Researcher: The target is a Crp-like helix-turn-helix domain protein from Hyphomicrobiales.

Target sequence: MHIHERLARWLLMSHDRVDGDEIILTHDFIALMLGVRRPSITTGLHLLEGKKLVRSERGRITIRDRRGLEDFAGEAYGKPEEEYSQLFGPQN

Starting nanobody, numbered sequentially along the chain: QVQLQESGGGLVQAGGSLRLSCAASGRTDILNAMGWFRQAPGKEREFVTAISLNDTSTNYADSVKGRFTISRDNAKNTAYLQMNSLKPEDTAVYYCAGTKSSRLTITELYRYWGQGTQVTVSS

Modeller: All structures and binding effects here are computational predictions, with no experimental measurements behind them.

Researcher: For the first round, could you tell me whether L109F, in the binder's CDR3, is likely to hurt the interaction?

Modeller: Yes, it likely does. The leucine rests against the target's loop residues Y77 and G78, whereas the phenylalanine variant cannot be placed on the target with confidence. A rigid ring may be too bulky here, so we keep the starting design.

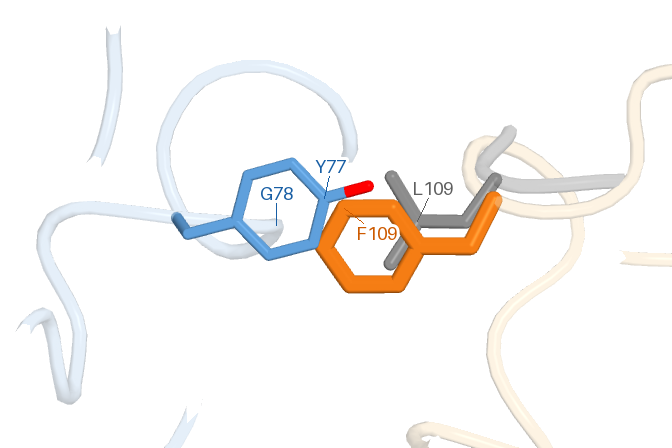
L109F laid onto the earlier pose near target Y77 and G78, with the old side chain gray, the new one orange and target residues blue. Dashes in these pictures mark polar contacts in a single prediction; the discussion ignores those that don't recur across predictions.

Researcher: Would D55E, in CDR2, hurt how this binder sticks?

Modeller: No, it likely has no real effect. Aspartate forms a salt bridge with R67 on a target helix, and glutamate does the same. The extra methylene seems tolerated but brings no advantage, so D55 stays.

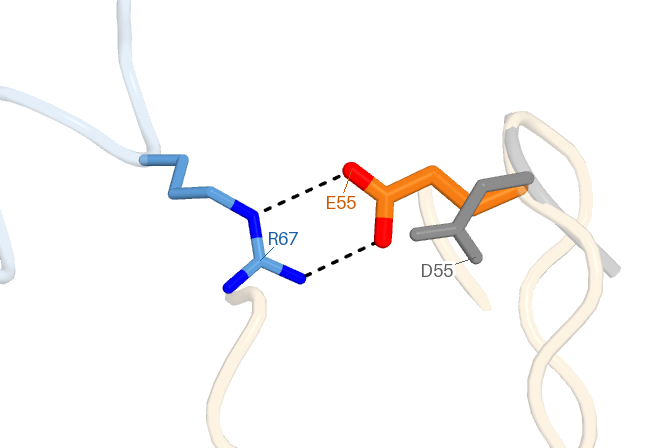
D55E beside target R67.

Researcher: Back in CDR3, R111E would impair recognition of the target. True?

Modeller: True, recognition is predicted to suffer. The arginine lies against target D16 and hydrogen-bonds to its backbone, though it also sits near the positive R17. Glutamate might suit R17, but it cannot donate that hydrogen bond and could be repelled by D16. The model finds no reliable pose, and we drop the substitution.

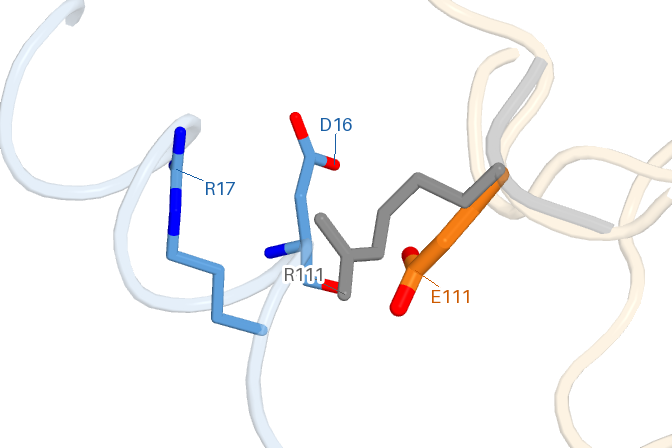
R111E laid onto the earlier pose near target D16 and R17.

Researcher: Is Y112S, next along CDR3, likely to harm the interaction?

Modeller: No, it probably stays about the same. The tyrosine only grazes target D16, so there may be little to lose. The serine variant's placement is uncertain, however, which limits what we can infer. We keep Y112.

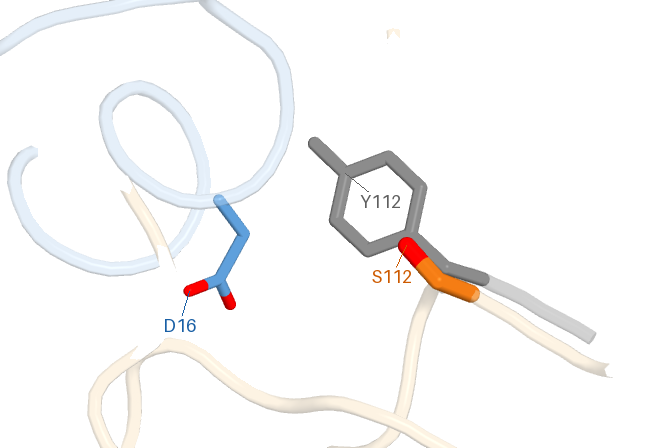
Y112S near target D16.

Researcher: Would R111T weaken the binder's hold?

Modeller: Yes, it's predicted to. Threonine removes the positive charge near target R17, but it is probably too short to replace arginine's packing and hydrogen bond at D16. No dependable pose emerges, and the starting sequence remains the best design so far.

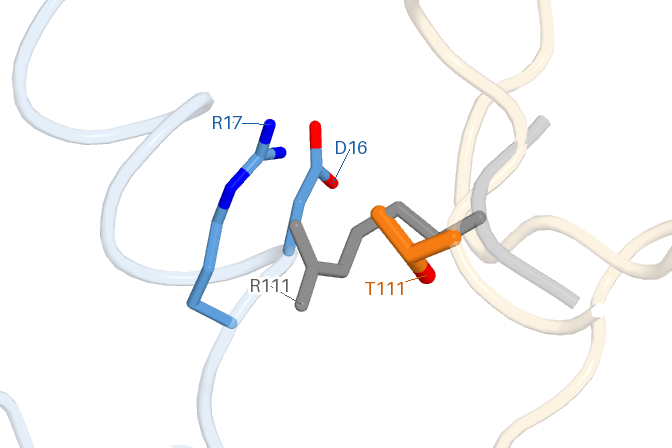
R111T near target D16 and R17.

Researcher: Suppose I say that S101R, also in CDR3, impairs recognition. Is that true?

Modeller: According to the predictions, yes. The serine hydrogen-bonds to E70 on a target helix. Arginine could in principle pair with that acid, yet the variant has no convincing pose. There may be too little room for so long a side chain, and serine stays.

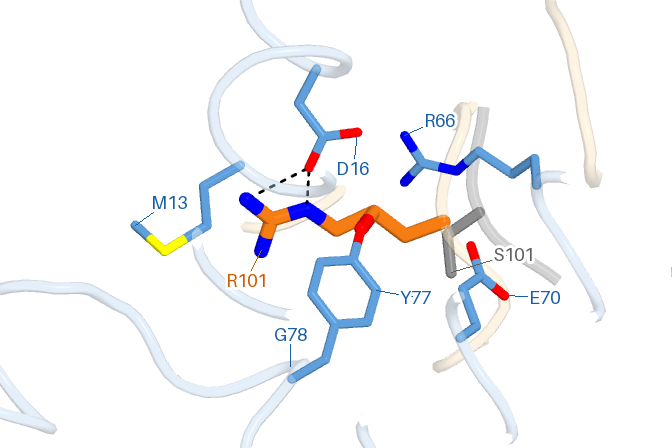
S101R among target residues including D16, R66, E70 and Y77.

Researcher: Can you say whether S101Y is likely to hurt?

Modeller: Yes, it probably hurts. Tyrosine retains a hydroxyl but carries it much farther from the backbone, presumably out of position for serine's bond to target E70. The model cannot settle on a pose, so we discard it.

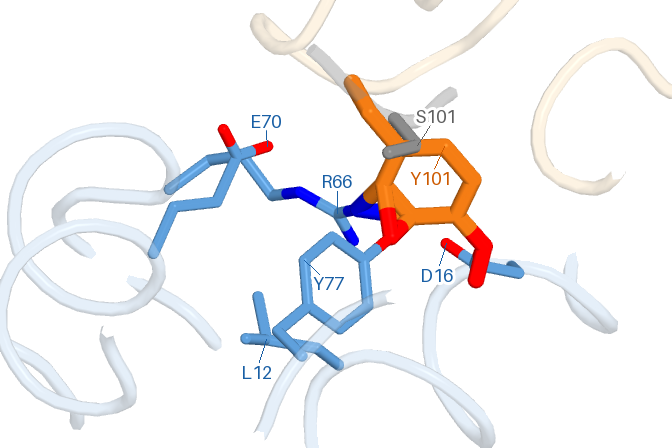
S101Y among target residues including D16, R66, E70 and Y77.

Researcher: Would L109A and R111F together hurt binding?

Modeller: No, they should actually help. The binder shifts on the target. A109 sits against target D16, where the leucine lay on Y77 and G78. F111 gives up arginine's contacts with D16 and spreads over R17, V18 and D19, without a positive charge to oppose R17.

Binder S101 switches its hydrogen bond from target E70 to Y77. Binder D55 loses its salt bridge to R67, and binder R103 its bond to the E70 backbone. The new packing apparently outweighs those losses, though this round cannot divide the credit between the substitutions. Both enter the best design so far.

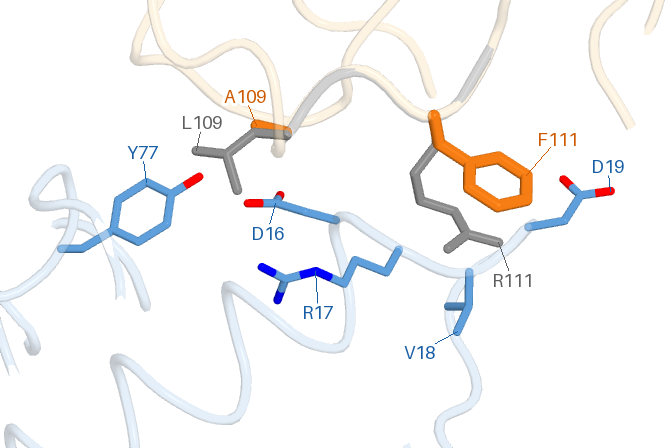
L109A and R111F, with the old binder laid onto the new pose, near target D16, R17, V18, D19 and Y77.

Researcher: On that design, S101P would impair recognition. True?

Modeller: True, and the predicted loss is large. Proline has no hydroxyl to maintain serine's hydrogen bond with target Y77, and it constrains the CDR3 backbone. Either could explain why no trustworthy pose is found. We retain serine.

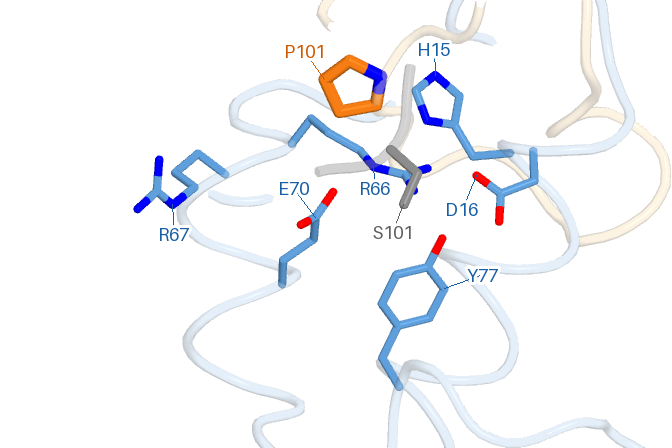
S101P laid onto the earlier pose near target residues including D16, E70 and Y77.

Researcher: Is A109L, which restores the leucine while keeping F111, likely to harm the interaction?

Modeller: Yes, it likely is. The pose shifts as position 109 leaves target D16 and returns to Y77 and G78. Binder S101 trades Y77 for E70 again, and binder R103 regains its bond to the E70 backbone. Meanwhile, F111 picks up D16 but slips off V18 and D19.

This isolates a benefit of alanine when F111 is present. Its small size seems to let the binder sit where the ring can reach that target loop, so A109 stays.

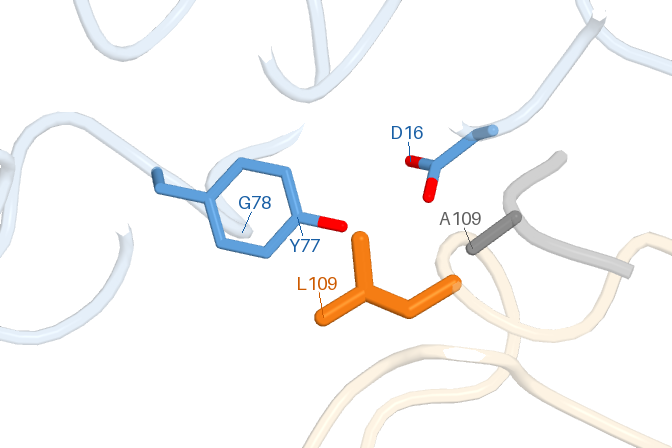
A109L near target D16, Y77 and G78.

Researcher: Would A109Y hurt how it sticks?

Modeller: Yes, it's predicted to hurt badly. Alanine's methyl group fits against target D16, while the tyrosine variant yields no credible pose. Crowding is a plausible reason, consistent with phenylalanine and leucine at this position. We keep alanine.

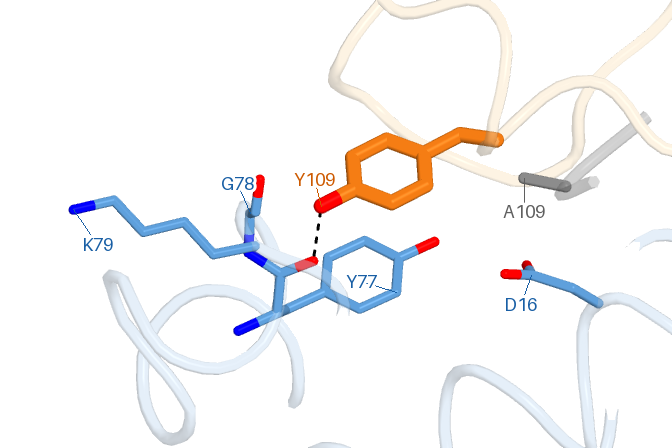
A109Y near target D16, Y77, G78 and K79.

Researcher: R103F, in CDR3, would impair recognition. True?

Modeller: Not true; recognition is expected to improve. In the current pose, arginine lies on target Y77 and hydrogen-bonds to its backbone. Phenylalanine forfeits that bond but covers both Y77 and G78. A flat, nonpolar ring plausibly suits a tyrosine next to a glycine, whose lack of a side chain allows a close approach. We carry F103 forward.

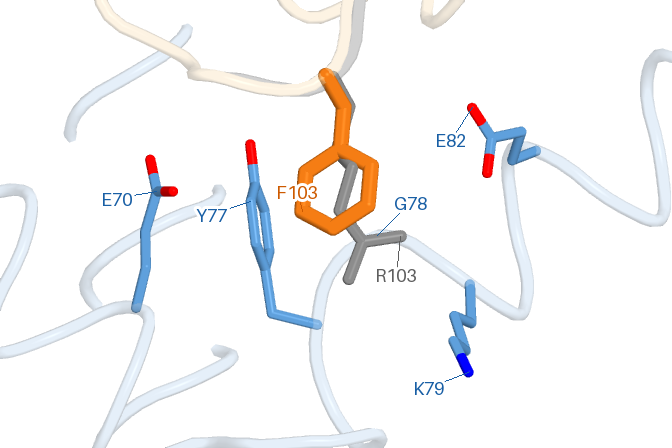
R103F, with the old binder laid onto the new pose, near target residues including Y77 and G78.

Researcher: Could you tell me whether S101Y combined with E108K, both in CDR3, is likely to hurt?

Modeller: Yes, probably severely. Beforehand, S101 hydrogen-bonds to target Y77, while E108 only brushes target D16, R17 and Q91. Afterwards, the binder cannot be positioned reliably. S101Y is a suspect because it hurts the starting design on its own, but the lysine's effect cannot be separated out. Neither is kept.

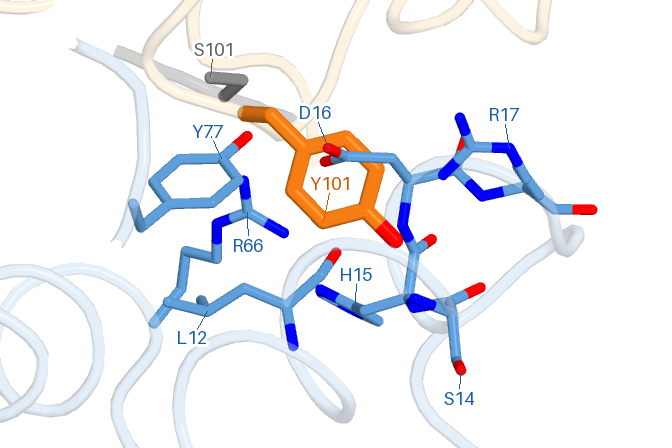
S101Y laid onto the earlier pose among target residues including H15, D16, R66 and Y77.

Researcher: Would S101N weaken binding?

Modeller: Yes, the model predicts a steep drop, with no well-defined pose. Asparagine can form hydrogen bonds, but its amide is larger than the hydroxyl that meets target Y77, and differently shaped. Taken together, the substitutions here suggest a tight site that needs serine's size and geometry. Serine stays.

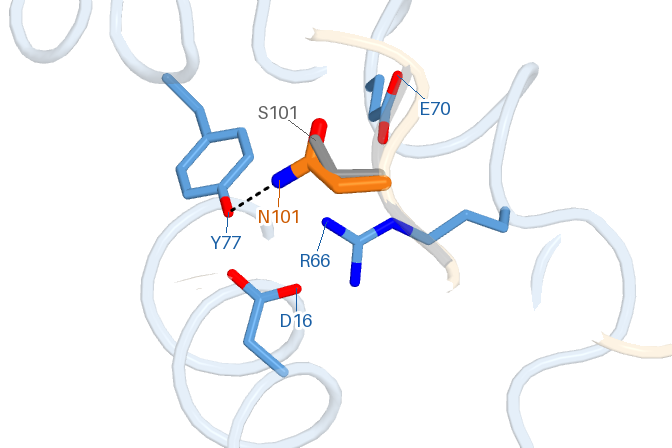
S101N near target D16, R66, E70 and Y77.

Researcher: Its neighbour next: S102R would impair recognition. True?

Modeller: Not true; it should improve. Serine hydrogen-bonds to target E70 through both backbone and side chain. Arginine keeps the backbone bond, lies along E70 and forms salt bridges with E70 and D71. It also hydrogen-bonds to the backbone of target R67, although that residue's positive charge is close. Reaching the helix's acidic patch seems worth that repulsion, and R102 joins the best design so far.

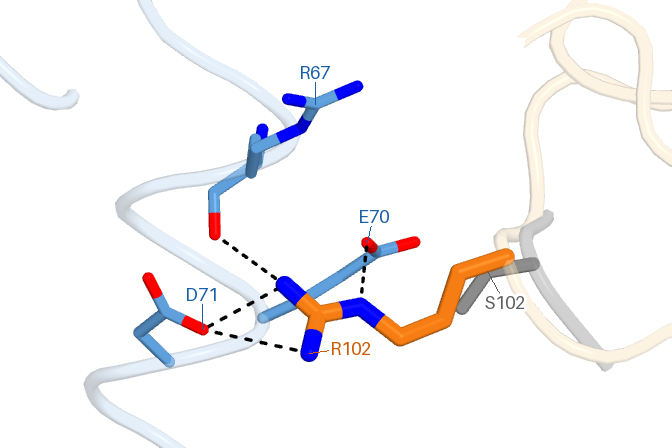
S102R beside target R67, E70 and D71.

Researcher: Is D29S, in CDR1, likely to hurt the interaction?

Modeller: No, it should actually help. Neither aspartate nor serine makes a lasting contact with the target, so the contacts don't explain the gain. Removing a negative charge might ease the approach to an acidic surface, but that is conjecture. We carry S29 forward.

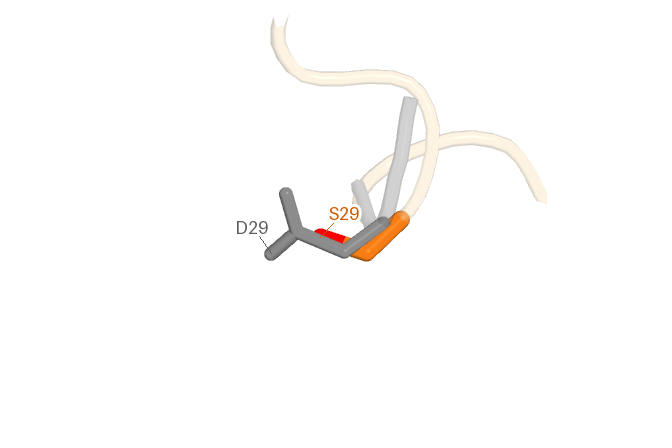
D29S, with no target residue close enough to be drawn.

Researcher: Would A109K hurt the binder's grip?

Modeller: Yes, it's predicted to. Where alanine simply touches target D16, lysine forms a salt bridge with it, and also packs against and hydrogen-bonds to Y77. However, binder I106 loses its contact with target G78. Accommodating the long side chain may disturb the surrounding fit more than the new bonds repay. A109 stays.

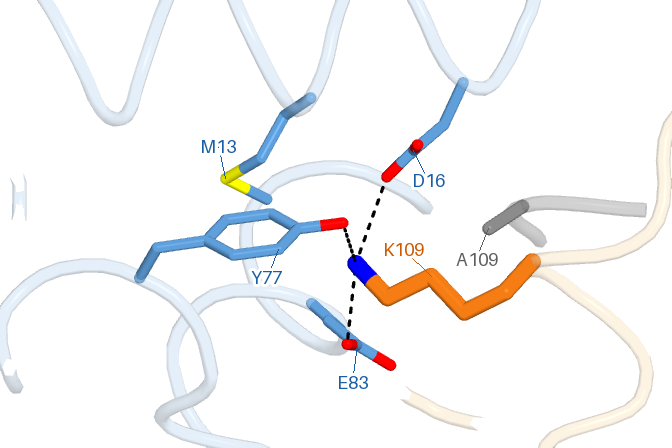
A109K near target M13, D16, Y77 and E83.

Researcher: F111I would impair recognition. True?

Modeller: True, with a large predicted loss. Isoleucine touches the same target residues, R17, V18 and D19, but contacts elsewhere disappear. Binder I30 comes off target G20, binder Y112 loses its hydrogen bond to the G20 backbone, and binder R102 loses its backbone bond to E70. The broad ring may seat the whole binder in a way that a branched side chain cannot. We keep F111.

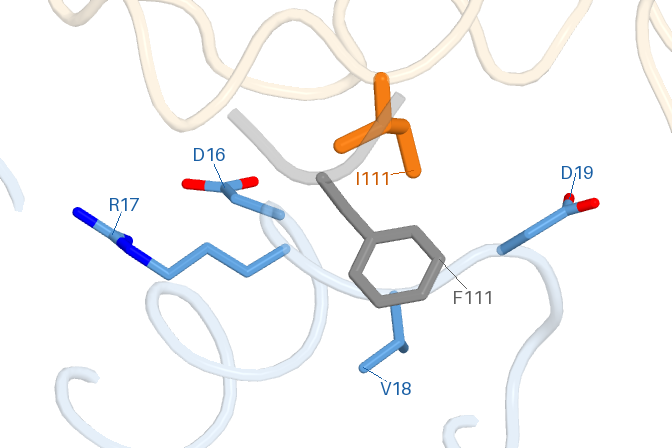
F111I near target D16, R17, V18 and D19.

Researcher: Can you say whether K100I, in CDR3, is likely to harm the interaction?

Modeller: Yes, likely by a wide margin. The lysine hydrogen-bonds to the backbone of target H15, V18 and G20, and also packs against and bonds to the H15 side chain. Its amino group appears to be an anchor where the target helix gives way to a loop. Isoleucine has neither the reach nor the donor group, and the variant has no secure pose. K100 stays.

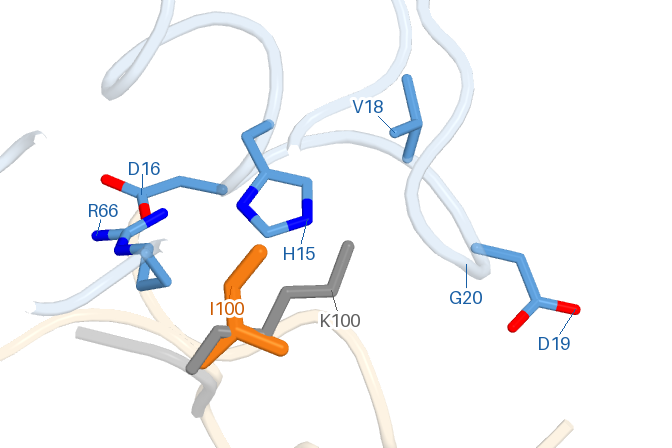
K100I laid onto the earlier pose near target residues including H15, V18 and G20.

Researcher: Which design comes out best overall?

Modeller: The one carrying D29S, S102R, R103F, L109A and R111F. It is predicted to bind far better than the starting design, and its interface is modelled with confidence.

Final sequence: QVQLQESGGGLVQAGGSLRLSCAASGRTSILNAMGWFRQAPGKEREFVTAISLNDTSTNYADSVKGRFTISRDNAKNTAYLQMNSLKPEDTAVYYCAGTKSRFLTITEAYFYWGQGTQVTVSS

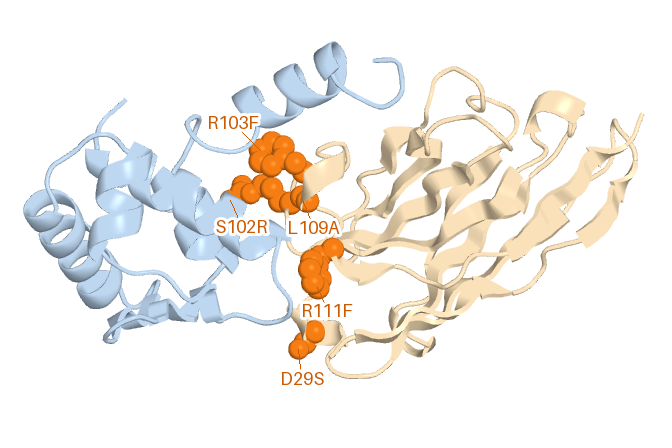
The final complex, with the target pale blue, the binder pale orange and side chains that differ from the start as orange spheres.

Researcher: What does this target want from a binder?

Modeller: The predictions favor an interface carried mainly by CDR3. At binder position 100, they favor a long hydrogen-bond donor, lysine, reaching the target backbone at H15, V18 and G20. Position 101 suits a small hydroxyl directed at target Y77, and 102 an arginine paired with target E70 and D71.

Aromatic rings supply much of the packing: binder F103 on target Y77 and G78, with binder I106 also on G78, and binder F111 across target R17, V18 and D19. The favored pose goes with a small residue at 109, alanine against target D16.

Around the edge, the binder's Q1 and Y112 meet target D19, its I30 and Y112 meet G20, and its R27 pairs with D21, though these contacts are less well explored. Serine is preferred to aspartate at binder position 29 for reasons that remain unclear.

The predictions argue against replacing S101, swapping K100 for a short hydrophobic residue, putting acidic or branched side chains at 111, or enlarging 109, even when that gains a salt bridge.